Mutating a nanobody against a fungal Ser-Thr-rich protein

The target was a protein from the Agaricales fungi containing a domain of the Ser-Thr-rich glycosyl-phosphatidyl-inositol-anchored membrane family. The site lay mostly on beta strands, with acidic residues in the adjoining loops.

Target sequence: MKFFATLLASSFTVATVAAQFGSALVINTPARLVEGQSALLTWSGGVAPYELSVQAGNAPGKTLEDLGKQDGTSFTWQVDIAAGTSVEFEVVDSAGSVAQSAAVTIQ

Starting nanobody: DVQLQESGGGSVQAGGSLTLSCTASGLGDNYTSTGWYRQAPGKERELIATIRSNGYTRYKDSVQGRFIITRDNTGDNTKSTVTLQMNRLKPEDTAVYYCNTVGRDTVDQTWGQGTRVTVSS

A model of the two together, with the target as the first chain:
């Protein structure tokens, strides 16, 4: 019987490939975010290129902004989300690894 | 180093339109976004519209649907022009308007002189 391998192999294959490259993917939590100012977002590890996004705080999967493809490990974000909003940052590497920052409320 | 120049301000009656321009040079390949800001008399400078290098745009609620931010990168790739089309202007849009463009690794913002917009009722 060989027909179940197709549905499961893609998930396991992606996870297996991600585990073979470099240090673990980690994105740093900014100390402070202020509406109208800029913030430097930084991350490390994983396999370039990356996809970077702003997510609703403590609600993974709810994307507020797509910051796009990143070839490097930093991005300066002009904070254009309203004060009072809770956000967290998500980075996905090219091997399928996902890292998220802690939530920060914009001031 | 980055040089910014705002232009296109002027006086207009309520309901009118203006187009502002922001020319930035010295960015190289590290441009990530441009924001338009405004400062009304006696108020703090506020960010009202952004456009990112990937084309994504975002607007403050007070201008959503009236203002349109666009970017033109034609010509020299070391220079960028971002415009703000302002429609259905209101007296409360009266302010000095500034642009600011940021690079990938730069958090410091340098402000130009701005361009004044006056909307009379």
């Amino acid at each position: 019987m060989k027909f179940f391998a197709t549905l499961l192999a893609s998930s396991f294959t992606v996870a297996t490939v991600a585990a073979q490259f470099g240090s673990a993917l980690v994105i740093n939590t900014p100390a402070r975010l202020v509406e109208g100012q800029s913030a430097l977002l930084t991350w490390s590890g994983g396999v370039a290129p990356y996809e970077l996004s702003v997510q609703a705080g403590n609600a993974p999967g709810k994307t507020l902004e797509d910051l796009g493809k990143q070839d490097g490990t930093s991005f300066t974000w002009q904070v254009d989300i309203a004060a009072g909003t809770s956000v967290e940052f998500e980075v996905v590497d090219s091997a399928g690894s996902v890292a998220q920052s802690a939530a920060v409320t914009i001031q | 180093d980055v040089q910014l120049q705002e232009s296109g301000g002027g006086s207009v009656q309520a309901g009118g339109s203006l187009t502002l321009s922001c020319t930035a040079s010295g960015l190289g390949d590290n441009y990530t976004s441009t924001g338009w800001y405004r400062q009304a008399p006696g108020k703090e400078r506020e960010l009202i519209a952004t456009i990112r290098s990937n084309g994504y745009t975002r607007y403050k609620d007070s201008v959503q649907g009236r203002f349109i931010i666009t970017r033109d990168n034609t010509g020299d790739n070391t220079k960028s022009t971002v415009t703000l089309q302002m429609n259905r202007l209101k007296p409360e849009d009266t302010a000095v308007y500034y642009c600011n463009t940021v690079g990938r690794d730069t958090v410091d913002q340098t402000w130009g002189q701005g361009t004044r917009v006056t909307v009379s009722s």

All structures and effects on binding described here came from a model that predicts structures, and none from a laboratory test. Numbering is sequential along each chain, without an antibody scheme. Each variant was made from, and compared with, the best nanobody so far, called the working design.

The first variant changed asparagine 54 to serine and arginine 58 to tyrosine in CDR2. Asn54 only grazed the target, while Arg58 formed a salt bridge with target Glu65 and lay against Asp80. The pair was predicted to make for a far worse binder. No reliable pose emerged, but removing a positive charge beside two acids may have been costly.

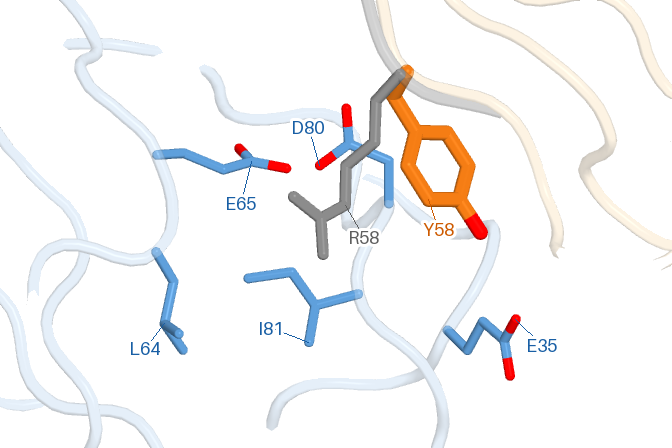
Arginine 58 to tyrosine, with the old side chain gray, the new one orange, and target residues including Glu65 and Asp80 blue. Dashes in these pictures mark polar contacts in a single prediction; a bond that most other predictions lack is treated as absent in the text.

Next came asparagine 100 to methionine and arginine 104 to tyrosine in CDR3. Their backbones hydrogen-bonded to target Gln78 and Thr76, respectively, and Arg104 also bonded to target Gln70. Engagement was expected to be impaired. The backbone bonds survived and Tyr104 rested on target Phe75, which perhaps did not repay the lost Gln70 bond.

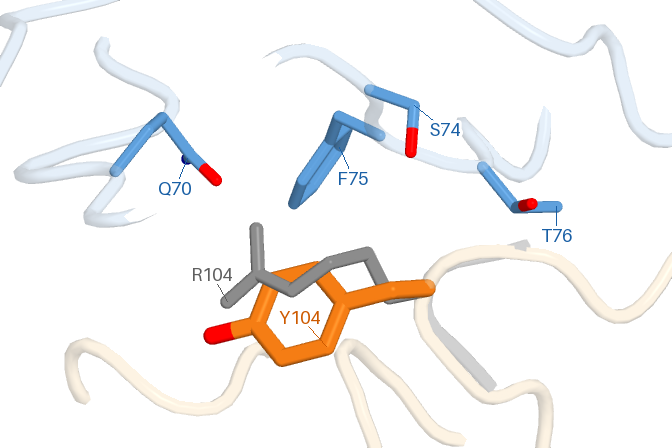
Arginine 104 to tyrosine, near target Gln70, Phe75 and Thr76.

Arginine 104 to tyrosine was then paired with threonine 32 to lysine in CDR1, where Thr32 touched target Phe75 and bonded to the Thr76 backbone. Modelled binding was far looser than in the working design. Both positions lost their Thr76 bonds, suggesting a disturbed fit along that strand.

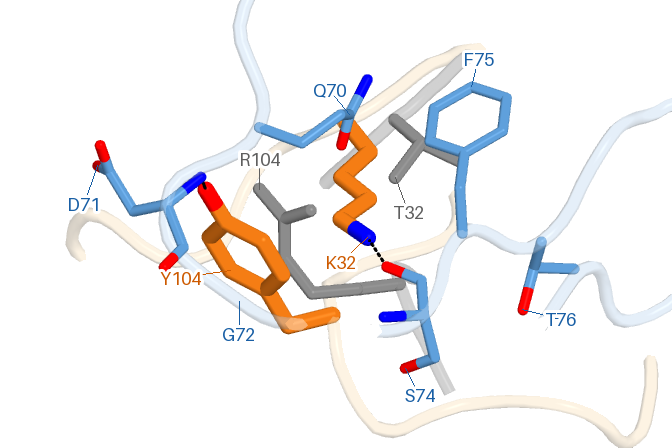
Arginine 104 to tyrosine and threonine 32 to lysine, near target Gln70, Phe75 and Thr76.

Another variant combined arginine 104 to tyrosine with serine 33 to isoleucine. In CDR1, Ser33 hydrogen-bonded to target Gln78. The substitutions sharply reduced predicted affinity. Isoleucine, lacking a hydroxyl, lost that bond, and binder positions 32 and 104 lost theirs to target Thr76, possibly because the added bulk displaced the loops.

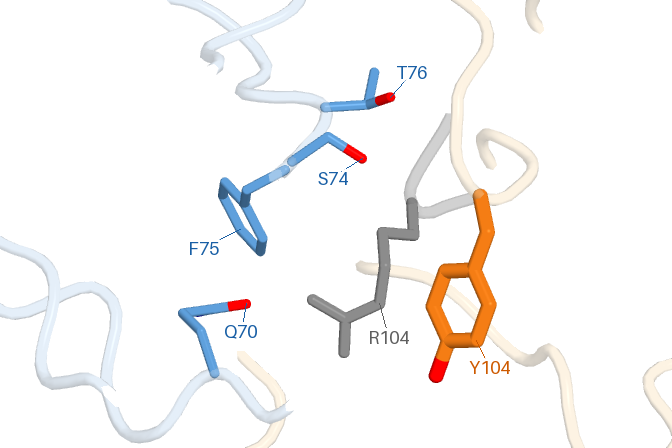
Arginine 104 to tyrosine, beside target Ser74, Phe75 and Thr76.

In CDR3, glycine 103 to leucine came with glutamine 109 to methionine. The Gly103 backbone bonded to target Thr76, while Gln109 skimmed target Gly36, Ser38 and Gln78. These mutations made for a better predicted binder, which became the working design. The contacts did not explain why: both new residues made little contact, and although binder Thr50 gained packing against target Gln78, hydrogen bonds were lost.

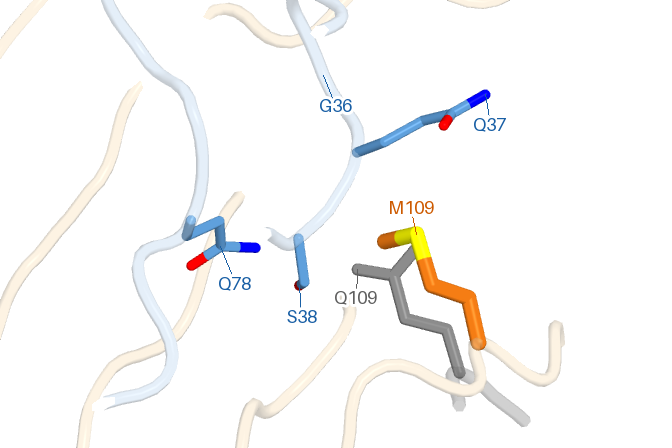
Glutamine 109 to methionine, near target Gly36, Gln37, Ser38 and Gln78.

Tyrosine 56 to phenylalanine in CDR2 was tried with asparagine 100 to glutamate. Tyr56 had no consistent contact, and Asn100 now only brushed target Gln78. Engagement was predicted to be severely impaired. The pose was uncertain, though an added negative charge may have suited this part of an acidic site poorly.

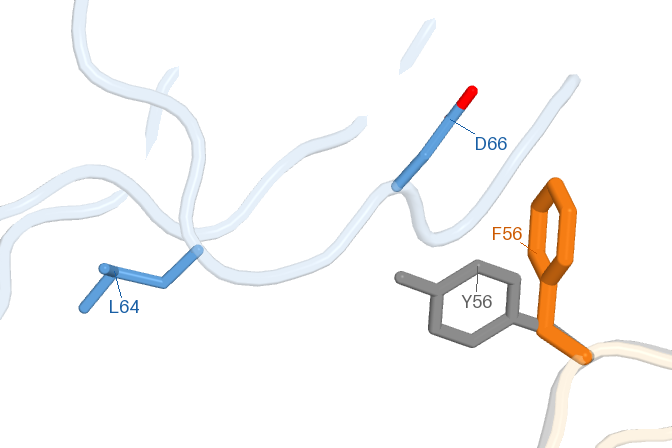
Tyrosine 56 to phenylalanine, overlaid on the earlier design's pose near target Leu64 and Asp66.

The next mutations were threonine 50 to leucine in CDR2 and valine 102 to phenylalanine in CDR3. Both old residues sat against target Gln78; Thr50 also bonded to target Asp80, and Val102 touched target Thr76. Computed binding was much looser. The new residues still met Gln78, but the Asp80 bond and Thr76 contact disappeared, suggesting that larger hydrophobic groups fitted this polar patch badly.

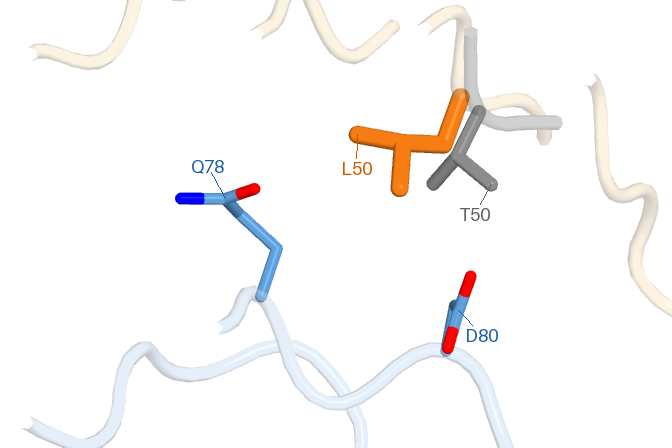
Threonine 50 to leucine, beside target Gln78 and Asp80.

Threonine 32 to tyrosine accompanied arginine 104 to glycine. Both old residues leaned on target Phe75, and Arg104 bonded to target Gln70 and the Ser74 backbone. The substitutions greatly reduced predicted affinity. With no dependable pose, crowding at position 32 and a floppier CDR3 remained only possible explanations.

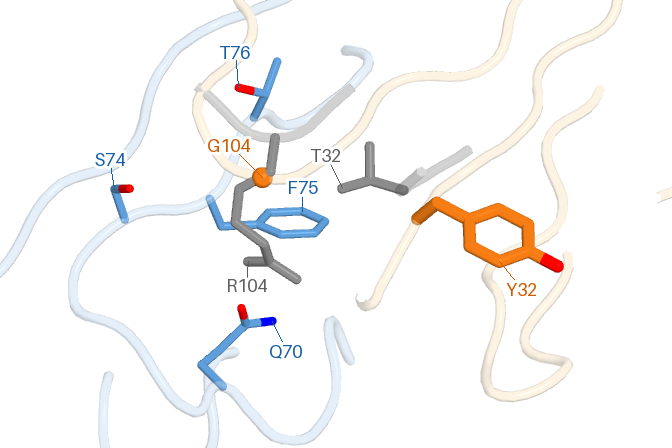
Arginine 104 to glycine and threonine 32 to tyrosine, near target Gln70, Ser74 and Phe75.

Within CDR1, threonine 32 to asparagine was joined by threonine 34 to serine. Thr32 rested on target Phe75, and Thr34 scarcely reached target Gln78. The pair was predicted to make for a better binder and was carried forward. Asn32 bonded to the target's Thr76 backbone, plausibly because its amide suited an exposed strand. Binder Asn100 and Val107 gained bonds to target Gln78 and Ser38, respectively, although other contacts went, including the bond from binder Arg104 to target Gln70.

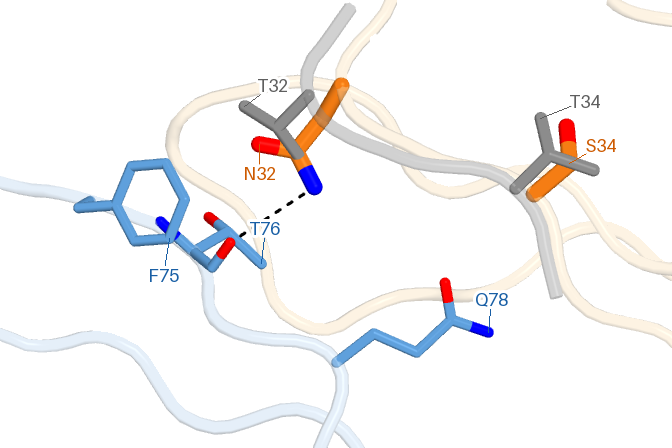
Threonine 32 to asparagine and threonine 34 to serine, near target Phe75, Thr76 and Gln78.

In CDR2, arginine 52 to lysine came with tyrosine 56 to glutamate. Arg52 formed a salt bridge with target Glu65, bonded to the Asp66 backbone and lay on Leu67, while Tyr56 now touched Glu65. Engagement was expected to suffer. Lys52 bridged target Glu65 and Asp80 but lost the backbone bond, and Glu56 sat near target Asp66, where like charges probably repelled.

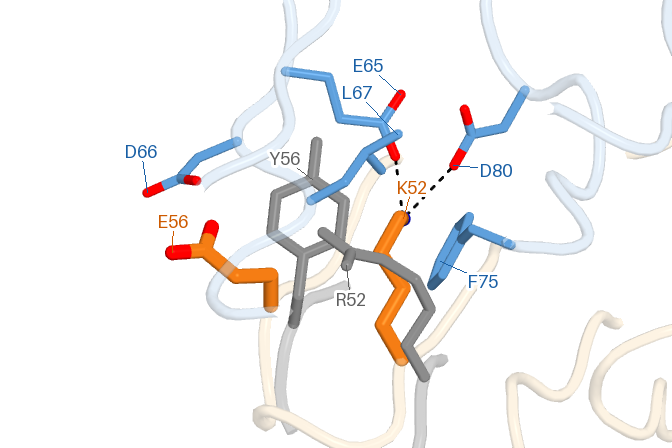
Arginine 52 to lysine and tyrosine 56 to glutamate, near target Glu65, Asp66 and Asp80.

Serine 34 to asparagine was then combined with valine 107 to tyrosine. Ser34 grazed target Gln78, while Val107 in CDR3 nestled against target Ser38, Ala39 and Leu40. The variant was modelled as binding far more loosely than the working design. It could not be placed reliably; tyrosine may have been too large for the space valine occupied.

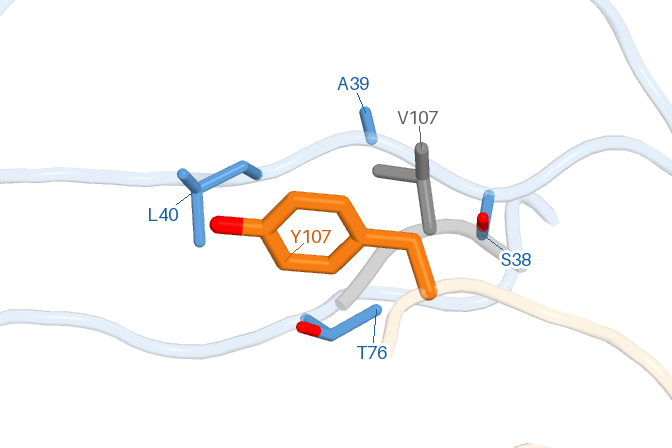
Valine 107 to tyrosine, beside target Ser38, Ala39 and Leu40.

Glycine 35 to tyrosine in CDR1 was paired with arginine 52 to histidine. Gly35 had only marginal contact with target Gln78, while Arg52 held target Glu65. Predicted affinity fell steeply. No trustworthy pose resulted, but a ring replacing glycine could have caused crowding, and histidine is shorter than arginine and mostly uncharged.

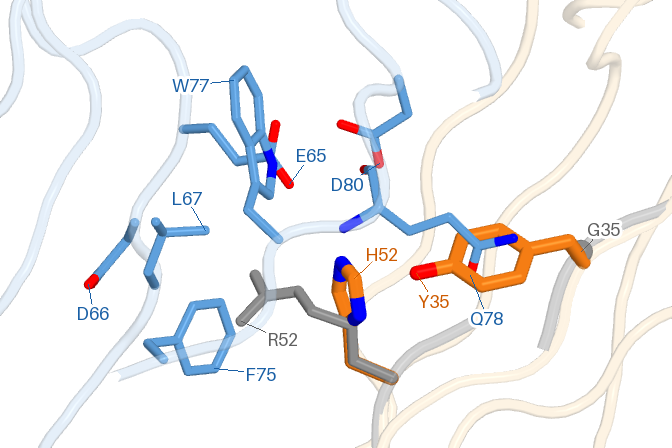
Arginine 52 to histidine and glycine 35 to tyrosine, overlaid on the earlier design's pose near target Glu65 and Gln78.

Another variant changed arginine 52 to tyrosine, again at the Glu65 salt bridge, and methionine 109 to leucine. Met109 by now lay against target Gln37, Ser38 and Gln78. The result was a far worse predicted binder. Tyr52 instead met target Phe75, Trp77 and the Gln78 backbone, Leu109 made little contact, and binder Thr50 let go of target Asp80. The aromatic packing apparently could not cover these losses.

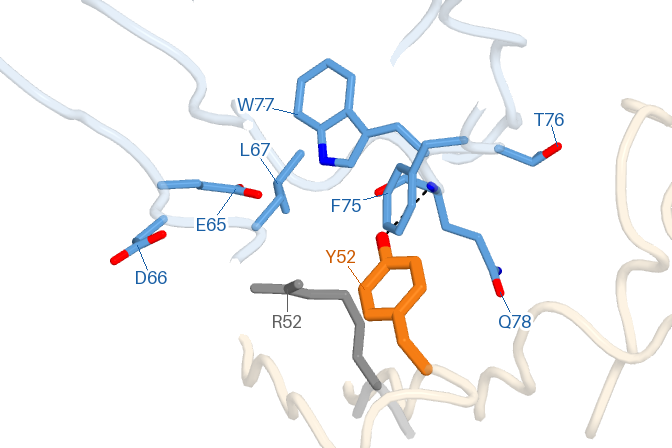
Arginine 52 to tyrosine, near target Glu65, Phe75, Trp77 and Gln78.

Asparagine 54 to aspartate came with valine 107 to threonine. Asn54 had no lasting contact, while Val107 covered target Ser38 through Leu40 and bonded to Ser38 through its backbone. Engagement was predicted to be enhanced, and both mutations entered the working design. The contacts were unchanged and offered no explanation, though threonine's valine-like shape probably preserved the fit.

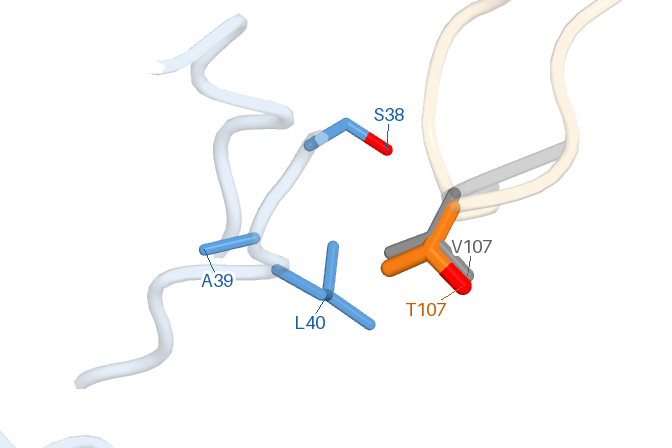
Valine 107 to threonine, beside target Ser38, Ala39 and Leu40.

Serine 34 to threonine was tried with arginine 52 to asparagine. Ser34 still skimmed target Gln78, and Arg52 engaged target Glu65 through Leu67. Computed binding was far looser. Thr34 remained marginal, and Asn52 hardly reached the target, making the lost salt bridge a likely contributor.

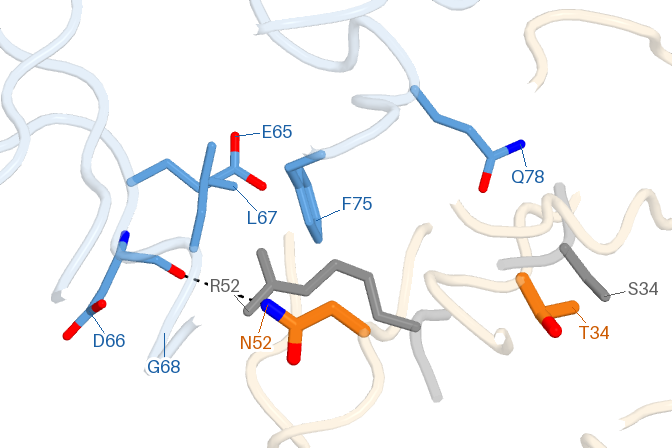
Arginine 52 to asparagine and serine 34 to threonine, near target Glu65, Leu67 and Gln78.

Threonine 50 to histidine accompanied arginine 104 to aspartate. Thr50 contacted target Gln78 and Asp80, whereas Arg104 now only brushed target Thr76. The substitutions greatly reduced predicted affinity. Both positions kept similar contacts, though binder Val102 came away from Gln78. Histidine's bulk or the charge reversal near an acidic surface may have mattered, but the contacts left this unsettled.

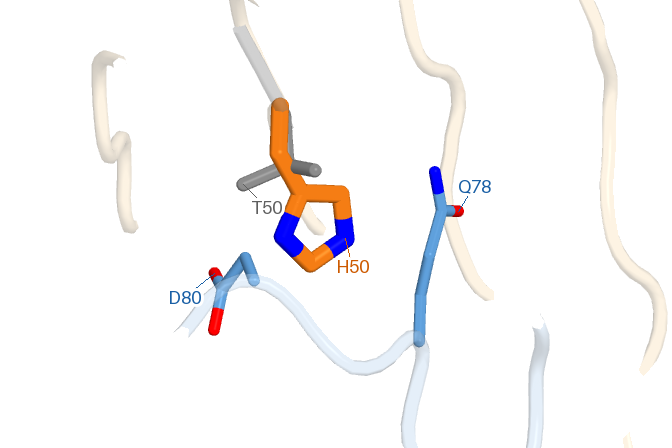
Threonine 50 to histidine, beside target Gln78 and Asp80.

The best design carried threonine 32 to asparagine, threonine 34 to serine, asparagine 54 to aspartate, glycine 103 to leucine, valine 107 to threonine and glutamine 109 to methionine. It was predicted to be a far better binder than the starting nanobody, with a confidently modelled interface.

Final sequence: DVQLQESGGGSVQAGGSLTLSCTASGLGDNYNSSGWYRQAPGKERELIATIRSDGYTRYKDSVQGRFIITRDNTGDNTKSTVTLQMNRLKPEDTAVYYCNTVLRDTTDMTWGQGTRVTVSS

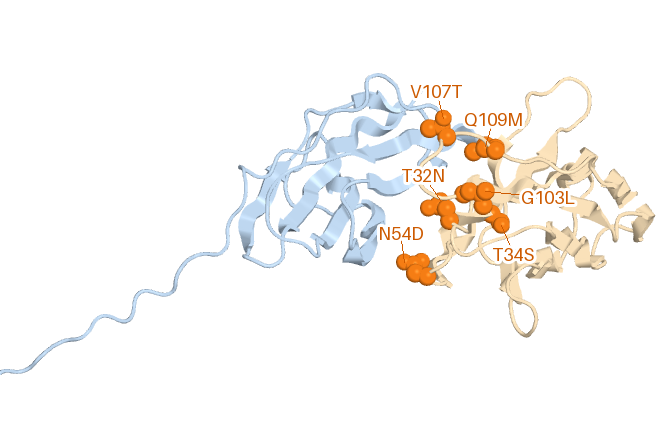
The final complex, with the target pale blue, the binder pale orange and side chains that differ from the start as orange spheres.

Overall, the predictions favored compact, mostly polar side chains along the target strand bearing Thr76 and Gln78. Binder Asn32 bonded to its backbone, Ser33, Tyr37 and Asn100 bonded to Gln78, and Thr50 and Val102 packed alongside. The target's acids were best met with positive charge: binder Arg52 at Glu65, Arg58 beside Asp80 and Lys60 at Glu35. Around target Ser38, the favored design used a small branched residue at 107 and a flexible methionine at 109.

The predictions argued against replacing binder Arg52 or Arg104, adding much bulk at 32, 33, 35, 50, 102 or 107, and placing acids at 56 or 100, although aspartate was accommodated at 54, outside the steady contacts. Because mutations came in pairs, each of these single-position preferences remained an inference.